# Reading an antibody interface on a bacterial redox-type protein, one mutant at a time

The target is a putative redox-active protein from bacteria, of the C_GCAxxG_C_C family; the chain used here may be only one domain of it. The binder is an antibody Fv, a heavy-chain and a light-chain variable domain, and each mutant below was built on the best design so far, called the reference. Everything here, structures and binding changes alike, was computed, and no experiment has checked it.

Target sequence: MNERIKKAVENYTSGYNCAQSILCAYSSTIGMTESEAYRLAEGFGSGMGGLQETCGAVSGMFTVLSYLNSDGTPGSKKTRGITYKKVRDSAGKFKDLYGSLICREILLNNDGIGCVKKVEDAAKILELFLADSQKDKVSPSEKAVNE

Starting design, both chains: VH: DVQLQESGPSLVKPSQTLSLTCSVTGDVSSIDQVSWIRKFPGNRLEYMGYVTIIGFTNYNPSLKSRISITRDTSKNQYYLDLNSVTTEDTATYYCANAELDYWGQGTLVTVSA VL: DIVLTQSPATLSVTPGNSVSLSCRASQSVGRWLHWYQQKSHESPRLLIKYASKLESGIPSRFSGSGSGTDFTLSINSVETEDFGMYFCQQSDRYPFTFGGGTKLEIK

The two are predicted to dock like this:
């Protein structure tokens, strides 16, 4: 089991909610402190504030994918289509496992599957997308010598 | 198990650029960010900044005009460049992972005329 | 930047006795405070993370407590291998910062 996946599972068993478990495990990859990630994700646990809507592991997964793929440029739409596609693709993989993205529907469709397994599976899905991102070219700043 | 190791010159002249390499071996897939930290004479530690495996960077504001941290993912190498060094940049330089639980052995860099 | 102030600067102890090392943050860092040991000619070694979580492989005589601005590292029944430098470090916000260190030495 990959260290990020292990961290996500450990976060949940240490008292993080599902969304915090995912986002905190990937915070260092996307350049966010774990403290910022913990605060950002808190409201998305238990299907967003306990409403049992979108699963917190799914919300965490989508947040990581947004950071991985967005160029962060105000007014730009260059990365929106790619980001939406990756979100949709990841959602499809999660639905293949659980039949839904919605917390209350997952509970109805899946006997005894706890949130820890959903956290683990969301992290496994993220690893597929992270592998693609690591294929980026060396940036110009990576070759500075004798400056 | 992952290993980090710093390499580079041990002596740099004032006004030159200090350039160091962090080589990552072993379980390289466990690294998602590499940080650079330095320890001055007198045991003061300073966090210099990081680069993530996807290229995001953040630099200590005290260094931001002089520092560049880069990576080459195909070589599992991470680089520190510190421009326009002075004798005050004499320190032991470390690379570490994001959680700062895996550190290189450190390399002493002396800035002297 | 968040300033971490460690006290005392030097702590002399006879092996077998217990000690406490202090770290005070200039503003709250919650529980995003970690403790390191560094012996001569070695890299820092993580002992405690999140103020109180003992790192795997660290002897149970080490413990941490506190939150917000005041933190304590305790070593119960100090052993000879425990002598060296101890640093606290905050990860609540960038840049991460370290305390000035406490030297633990034999009395």

Residues are numbered sequentially along each chain. In the starting model, the heavy chain covered the end of a target helix and the turn after it, S28 to G31. Heavy-chain D32 and Q33 hydrogen-bonded there from the first CDR loop (H1), and Y50 and T52 did so from the second (H2). Heavy-chain I53 reached target L130 and Q134, I54 met L68, and F56 covered I30. The light chain took the neighbouring helix: W32 lay against target E34, S35 and Y38, Y50 hydrogen-bonded to K7 and E34, and D92 paired with R39. Heavy-chain D27 sat near target E3, acid beside acid.

## 1. Heavy-chain I54A

Provided I54A is present, the binder's hold on the target is predicted to loosen, and by a wide margin. I54, in H2, had rested against target L68, one greasy side chain on another. With alanine the model no longer settled on a clear placement, so no new contacts can be read. Alanine is probably too small to fill the space isoleucine had occupied. The reference stayed as it was.

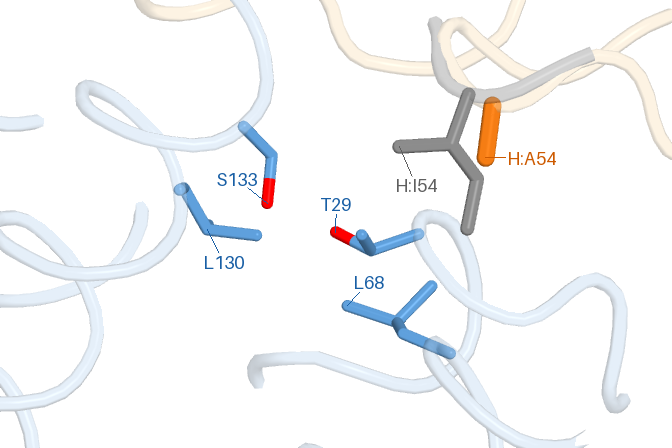
Heavy-chain I54A, with the old side chain in gray, the new one in orange and target residues T29, L68, L130 and S133 in blue. The close-ups each come from a single predicted structure, whose polar contacts are dashed; a bond that most other predictions lack is treated as absent in the text.

## 2. Heavy-chain Q33Y/I54T with light-chain Y94H

Following Q33Y/I54T and light-chain Y94H, the complex was predicted to show severely impaired binding. Q33 had used its side chain to hydrogen-bond to the backbone of target S28, I54 had covered L68, and light-chain Y94 had lain against T33. The model gave no dependable position for any of the three new residues. Threonine is more polar than isoleucine, a likely poor match for L68, but the blame can't be divided among three replacements. The reference was kept.

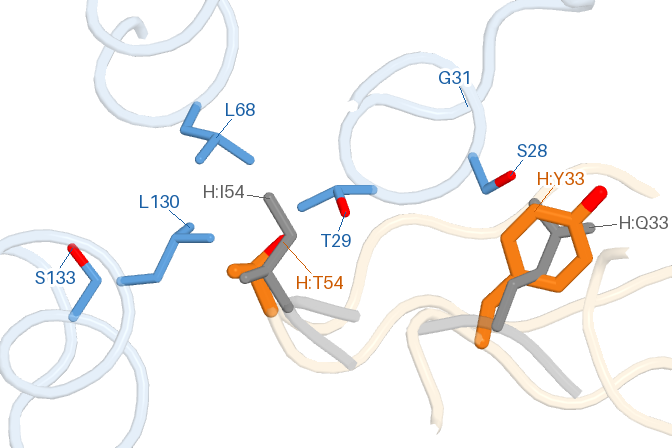
Heavy-chain I54T and Q33Y, shown with target residues S28, T29, G31, L68, L130 and S133.

## 3. Heavy-chain I54F

Predicted outcome for I54F: a large loss of affinity. This single replacement kept the side chain at H2 position 54 greasy but made it bigger and aromatic. The isoleucine's contact with target L68 could not be traced in the mutant, whose placement was too uncertain to interpret. The pocket may simply lack room for a phenylalanine ring. The mutant was dropped.

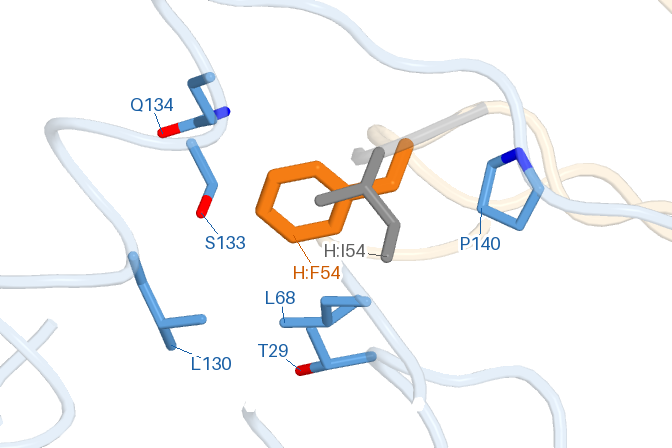
Heavy-chain I54F, shown with target residues T29, L68, L130, S133, Q134 and P140.

## 4. Heavy-chain D32E with light-chain Y94W/F96V

D32E with light-chain Y94W/F96V vs. the reference: much weaker, by prediction. Heavy-chain D32, in H1, had hydrogen-bonded to target S28 and T29. Light-chain Y94 had covered T33, which F96 only grazed. None of the new side chains could be placed reliably. Glutamate keeps the charge of aspartate but is longer, which may disturb a close fit; the light-chain replacements could equally be at fault. The reference did not change.

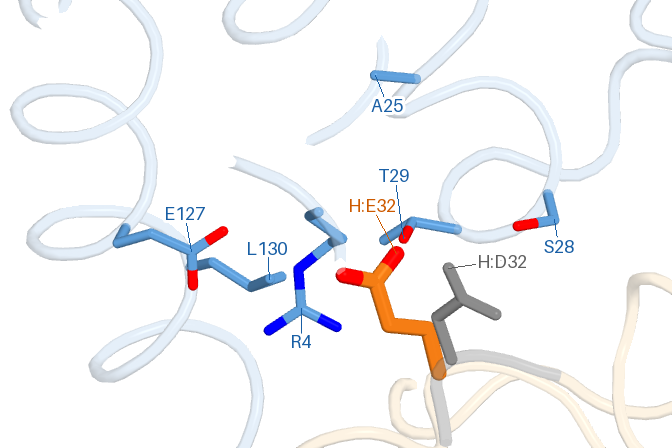
Heavy-chain D32E, laid onto the earlier design's pose, with target residues R4, A25, S28, T29, E127 and L130.

## 5. Heavy-chain D32L

Provided D32L is present, the binder's hold on the target is expected to loosen greatly. Here the replacement stood alone. D32 had hydrogen-bonded to target S28 and T29 while lying against both. Leucine's side chain cannot hydrogen-bond, so the loss of that polar pairing is the likely reason. The model offered no trustworthy view of where leucine went. The reference carried on unchanged.

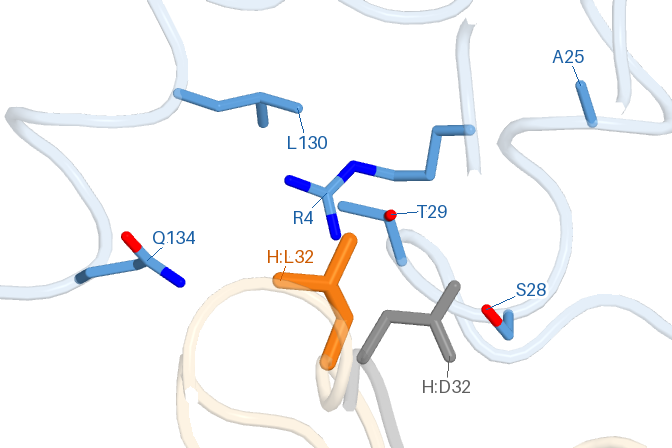
Heavy-chain D32L, shown with target residues R4, A25, S28, T29, L130 and Q134.

## 6. Heavy-chain Y50H/I53T/F56V

Following Y50H/I53T/F56V, the complex was predicted to show heavily impaired binding. All three positions are in H2. Y50 had hydrogen-bonded through its side chain to the backbone of target G31, I53 had touched T29, L130 and Q134, and F56 had covered I30. Every new side chain is smaller than the old one, so lost coverage is a reasonable guess, though the binding pose was unclear and no replacement can be singled out. The mutant was not carried forward.

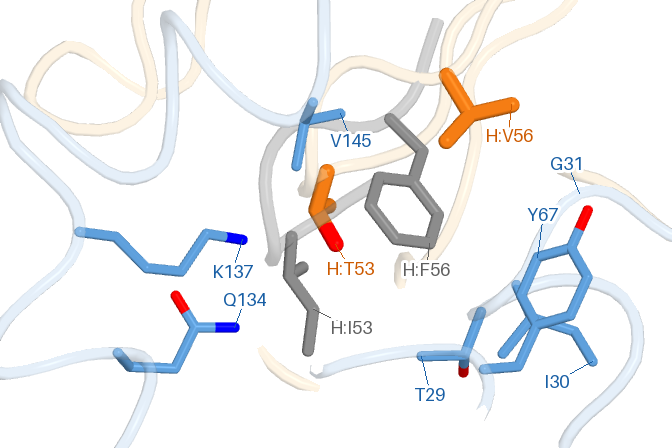
Heavy-chain I53T and F56V, shown with target residues T29, I30, G31, Y67, Q134, K137 and V145.

## 7. Heavy-chain D32L/F56M with light-chain W32R

Predicted outcome for D32L/F56M with light-chain W32R: a large loss of affinity. D32L had already fared badly alone, so this mutant says little about the other two. Heavy-chain F56 had covered target I30. Light-chain W32, in the first light-chain loop, had lain across E34, S35 and Y38 and hydrogen-bonded to S35. Arginine gives up that broad aromatic surface, which may have added to the damage, but the new contacts were not resolved. The reference held its place.

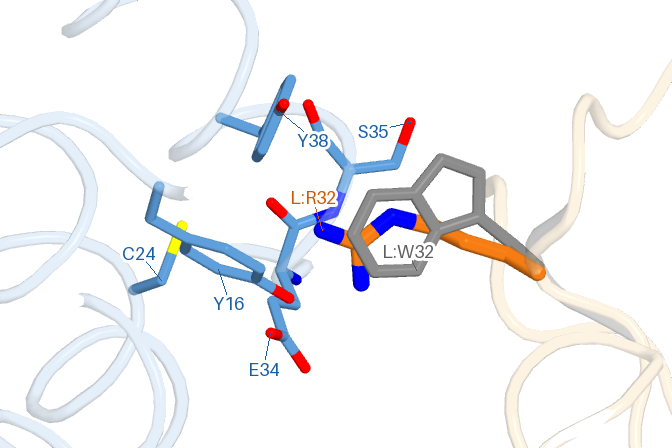
Light-chain W32R, laid onto the earlier design's pose, with target residues Y16, C24, E34, S35 and Y38.

## 8. Heavy-chain D27Y/I54F with light-chain D92T

D27Y/I54F with light-chain D92T vs. the reference: far weaker, as modelled. D27Y removed an acid from beside target E3. Light-chain D92 had hydrogen-bonded to S35 and formed a salt bridge with R39; threonine has no charge to offer R39. I54F had scored a large predicted loss alone, so any benefit from D27Y would be hidden here. The model reached no firm arrangement, and the reference remained.

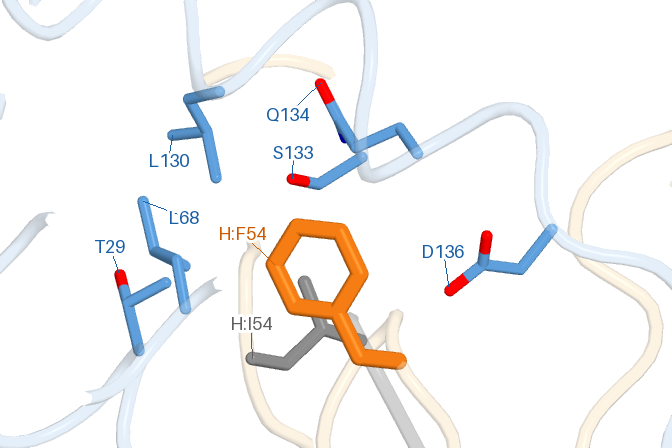
Heavy-chain I54F, laid onto the earlier design's pose, with target residues T29, L68, L130, S133, Q134 and D136.

## 9. Heavy-chain D32T/Y50L/I54L

Provided D32T/Y50L/I54L is present, the binder's hold on the target is predicted to loosen by a large amount. D32 had bonded to target S28 and T29, Y50 to the backbone of G31, and I54 had touched L68. Leucine at position 50 cannot make tyrosine's side-chain hydrogen bond, a plausible part of the loss. Which replacement mattered most is unknown, since the complex had no well-defined pose. The mutant was set aside.

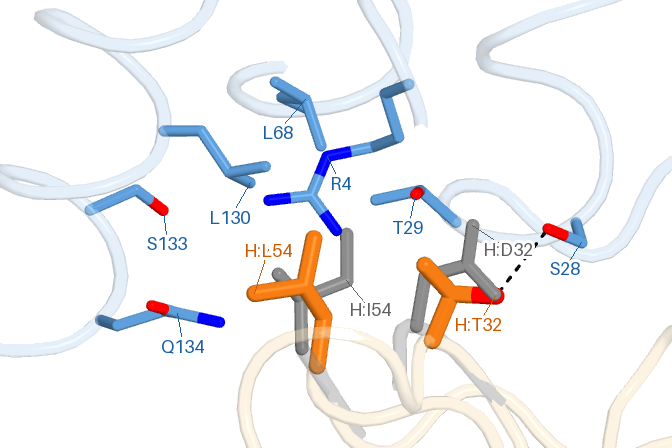
Heavy-chain I54L and D32T, shown with target residues R4, S28, T29, L68, L130, S133 and Q134.

## 10. Heavy-chain I54A with light-chain R93K/F96L

Following I54A with light-chain R93K/F96L, the complex was predicted to show strongly impaired binding. I54A had done the same by itself. Light-chain R93 and F96 had only skimmed target T33, so the missing cover over L68 is the likelier cause, but this mutant can't prove it, and its contacts were too uncertain to read. The reference was untouched.

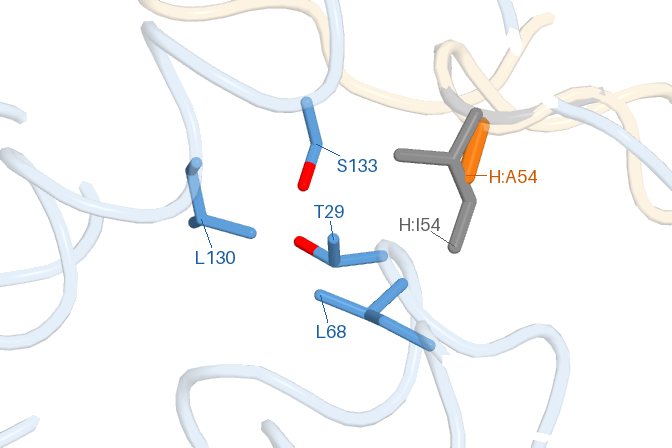
Heavy-chain I54A, shown with target residues T29, L68, L130 and S133.

## 11. Heavy-chain Y50N with light-chain Y50W/Y94R

Predicted outcome for heavy-chain Y50N with light-chain Y50W/Y94R: a large loss of affinity. Heavy-chain Y50 had bonded to the backbone of target G31. Light-chain Y50 had hydrogen-bonded to K7 and E34, and light-chain Y94 had covered T33. Tryptophan is bulkier than tyrosine and lacks its hydroxyl, which may not suit the spot between K7 and E34. The three effects can't be separated, and the model didn't commit to a pose. The reference stayed.

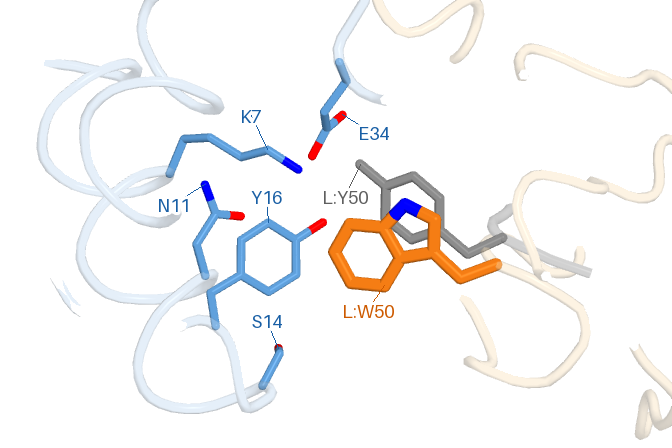
Light-chain Y50W, shown with target residues K7, N11, S14, Y16 and E34.

## 12. Heavy-chain Q33R with light-chain S91Y/D92F

Q33R with light-chain S91Y/D92F vs. the reference: much weaker, according to the model. Q33 had bonded to the backbone of target S28, light-chain S91 had brushed T33 and S35, and light-chain D92 had held S35 and R39. Phenylalanine can't replace aspartate's charge opposite R39, a likely cost. The other two replacements may have contributed, and the mutant's interface was too ill-defined to tell. It was not adopted.

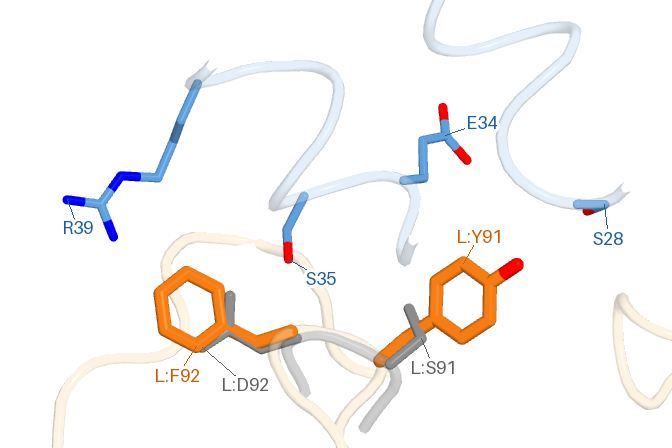
Light-chain D92F and S91Y, shown with target residues S28, E34, S35 and R39.

## 13. Heavy-chain Q33T with light-chain W32G/Y50N

Provided Q33T and light-chain W32G/Y50N are present, the binder's hold on the target is predicted to loosen severely. Q33 had bonded to target S28, light-chain W32 had covered E34, S35 and Y38, and light-chain Y50 had joined K7 and E34. Glycine has no side chain, so the tryptophan's whole contribution had to go, probably a serious loss. The share due to each replacement is unknown, and no reliable new contacts emerged. The reference stood.

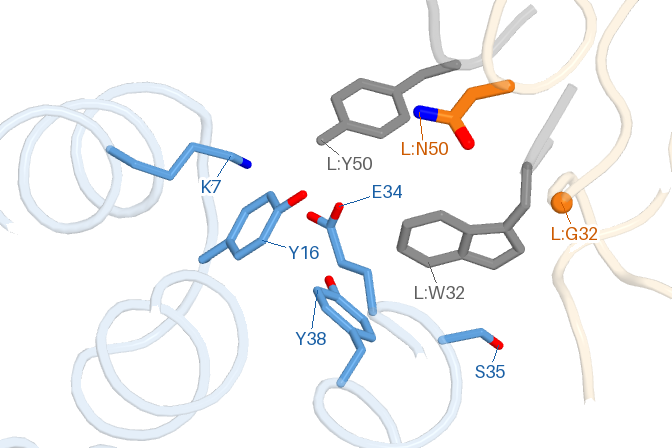
Light-chain Y50N and W32G, shown with target residues K7, Y16, E34, S35 and Y38.

## 14. Heavy-chain E99Y

Following E99Y, the complex was predicted to show improved binding. E99, in the third heavy-chain loop (H3), had hardly met the target, just skirting S28. Tyrosine lay against target K7 and E34 and hydrogen-bonded to S28. Its larger aromatic surface probably used a part of the interface that glutamate had left idle. A salt bridge between heavy-chain R71 and target E142 disappeared, evidently an affordable loss in the model. This single replacement became the new reference.

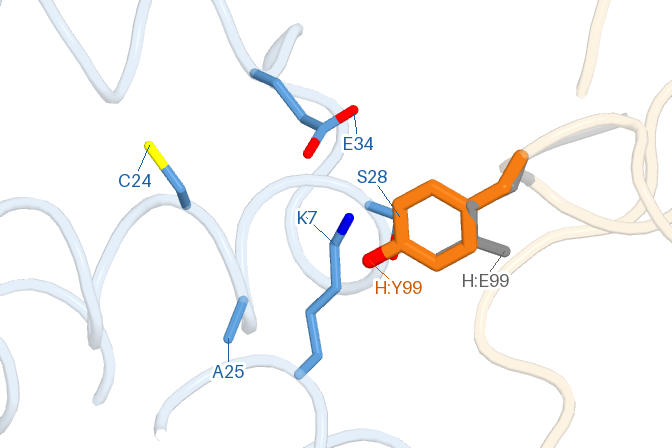
Heavy-chain E99Y, shown with target residues K7, C24, A25, S28 and E34.

## 15. Heavy-chain S29T/D32N/F56R

Predicted outcome for S29T/D32N/F56R: a gain of affinity. T29 kept the backbone hydrogen bond to target R4 that S29 had made. D32, which in this reference also formed a salt bridge with R4, gave way to an asparagine that lost the charge pairing but still hydrogen-bonded to R4, S28 and T29. F56 had covered I30; R56 instead bonded to the backbone of I30, Y67, L68 and S70. Those added polar contacts may explain the gain, though no replacement was tested alone. All three were carried forward.

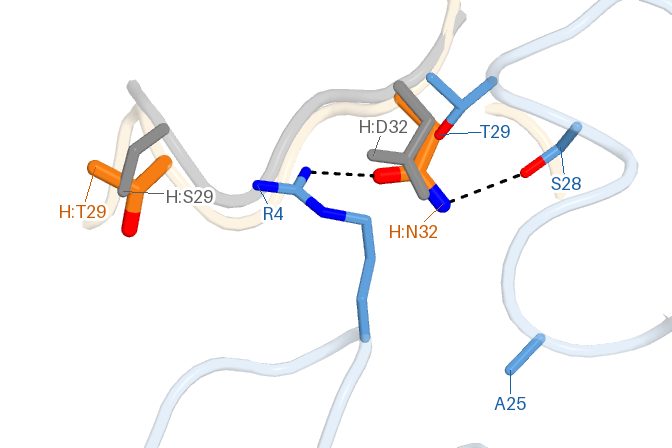
Heavy-chain D32N and S29T, shown with target residues R4, A25, S28 and T29.

## 16. Heavy-chain V28P/S30Y/N58G

V28P/S30Y/N58G vs. the reference: stronger, by prediction. P28 came only marginally close to target R4, Y30 touched E3 as S30 had, and position 58 had no lasting contact before or after. Nearby, T29 gained contact with N2 and a side-chain hydrogen bond to the backbone of E3, while light-chain D92 gained a backbone hydrogen bond to T33. R56 lost its bond to L68, and Y99 its bond to S28. Tyrosine's greater size may help beside E3, but the contacts don't settle which replacement mattered. This mutant became the reference.

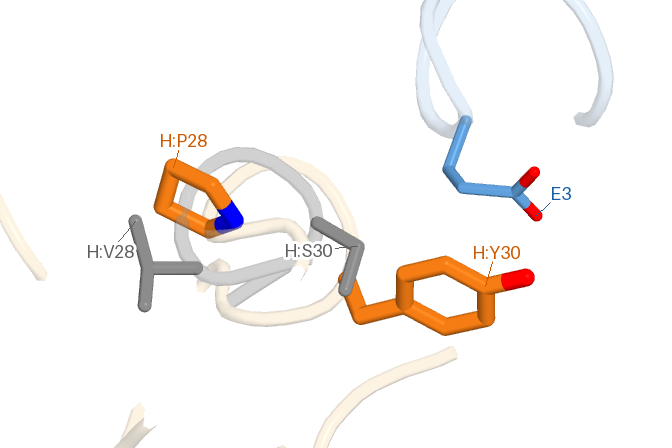
Heavy-chain S30Y and V28P, shown with target residue E3.

## 17. Heavy-chain T29K/Y59D with light-chain Y50H

Provided T29K/Y59D and light-chain Y50H are present, the binder's hold on the target is predicted to loosen by a wide margin. This time the contacts could be read. K29 kept only a backbone hydrogen bond to target R4, losing T29's contacts with N2 and E3. Light-chain H50 no longer held K7 or E34, and Y59 had touched nothing to begin with. Y99 regained S28, but Q33 and R56 lost some of their packing. Placing lysine near R4 brings like charges together, a possible cost alongside the lost light-chain contacts. The reference from the previous mutant was retained.

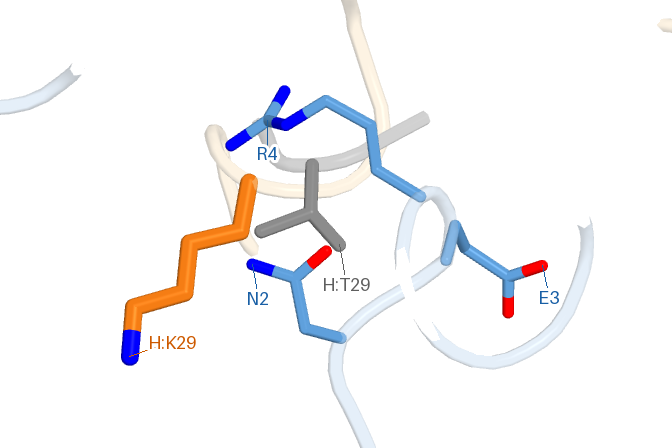
Heavy-chain T29K, shown with target residues N2, E3 and R4.

## Where the design ended up

The best design overall was the one carrying heavy-chain E99Y, S29T/D32N/F56R and V28P/S30Y/N58G, predicted to bind far more strongly than the starting design.

Final design, both chains: VH: DVQLQESGPSLVKPSQTLSLTCSVTGDPTYINQVSWIRKFPGNRLEYMGYVTIIGRTGYNPSLKSRISITRDTSKNQYYLDLNSVTTEDTATYYCANAYLDYWGQGTLVTVSA VL: DIVLTQSPATLSVTPGNSVSLSCRASQSVGRWLHWYQQKSHESPRLLIKYASKLESGIPSRFSGSGSGTDFTLSINSVETEDFGMYFCQQSDRYPFTFGGGTKLEIK

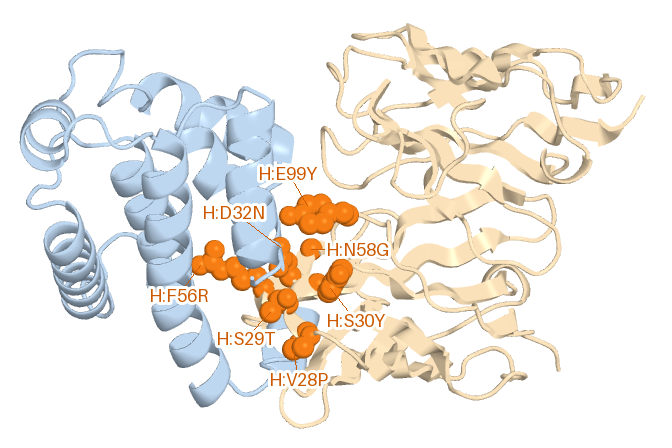
The whole final complex, with the target in pale blue, the binder in pale orange and the side chains that differ from the start as orange spheres.

## What this target wants from a binder

The predictions favor a medium-sized, greasy side chain at heavy-chain 54, over target L68. Alanine and phenylalanine each failed alone, and threonine and leucine failed in company, so isoleucine is the one to keep. At heavy-chain 32, beside S28 and T29, they favor a short side chain that can hydrogen-bond. Aspartate served, asparagine served within a winning set, and leucine failed alone; glutamate and threonine appeared only in losing sets, so their own effects are less certain.

Heavy-chain 99 is the clearest opportunity: an aromatic tyrosine reaching K7 and E34 was predicted to help by itself. Arginine at 56, bonding to target backbone near I30 and Y67, and threonine at 29, near N2 and E3, look useful, but only as parts of sets. Lysine at 29 is best avoided on present evidence, though it too was tested in company.

Elsewhere, caution is the lesson. Heavy-chain Q33 and Y50 bond to the target's backbone, and light-chain W32, Y50 and D92 hold the helix around E34 and S35. Every set that changed one of them was predicted to bind far worse, yet none was changed alone. The sensible default is to keep glutamine at heavy-chain 33, the aromatic residues at heavy-chain 50 and light-chain 32 and 50, and the acid at light-chain 92, and to test any change there singly.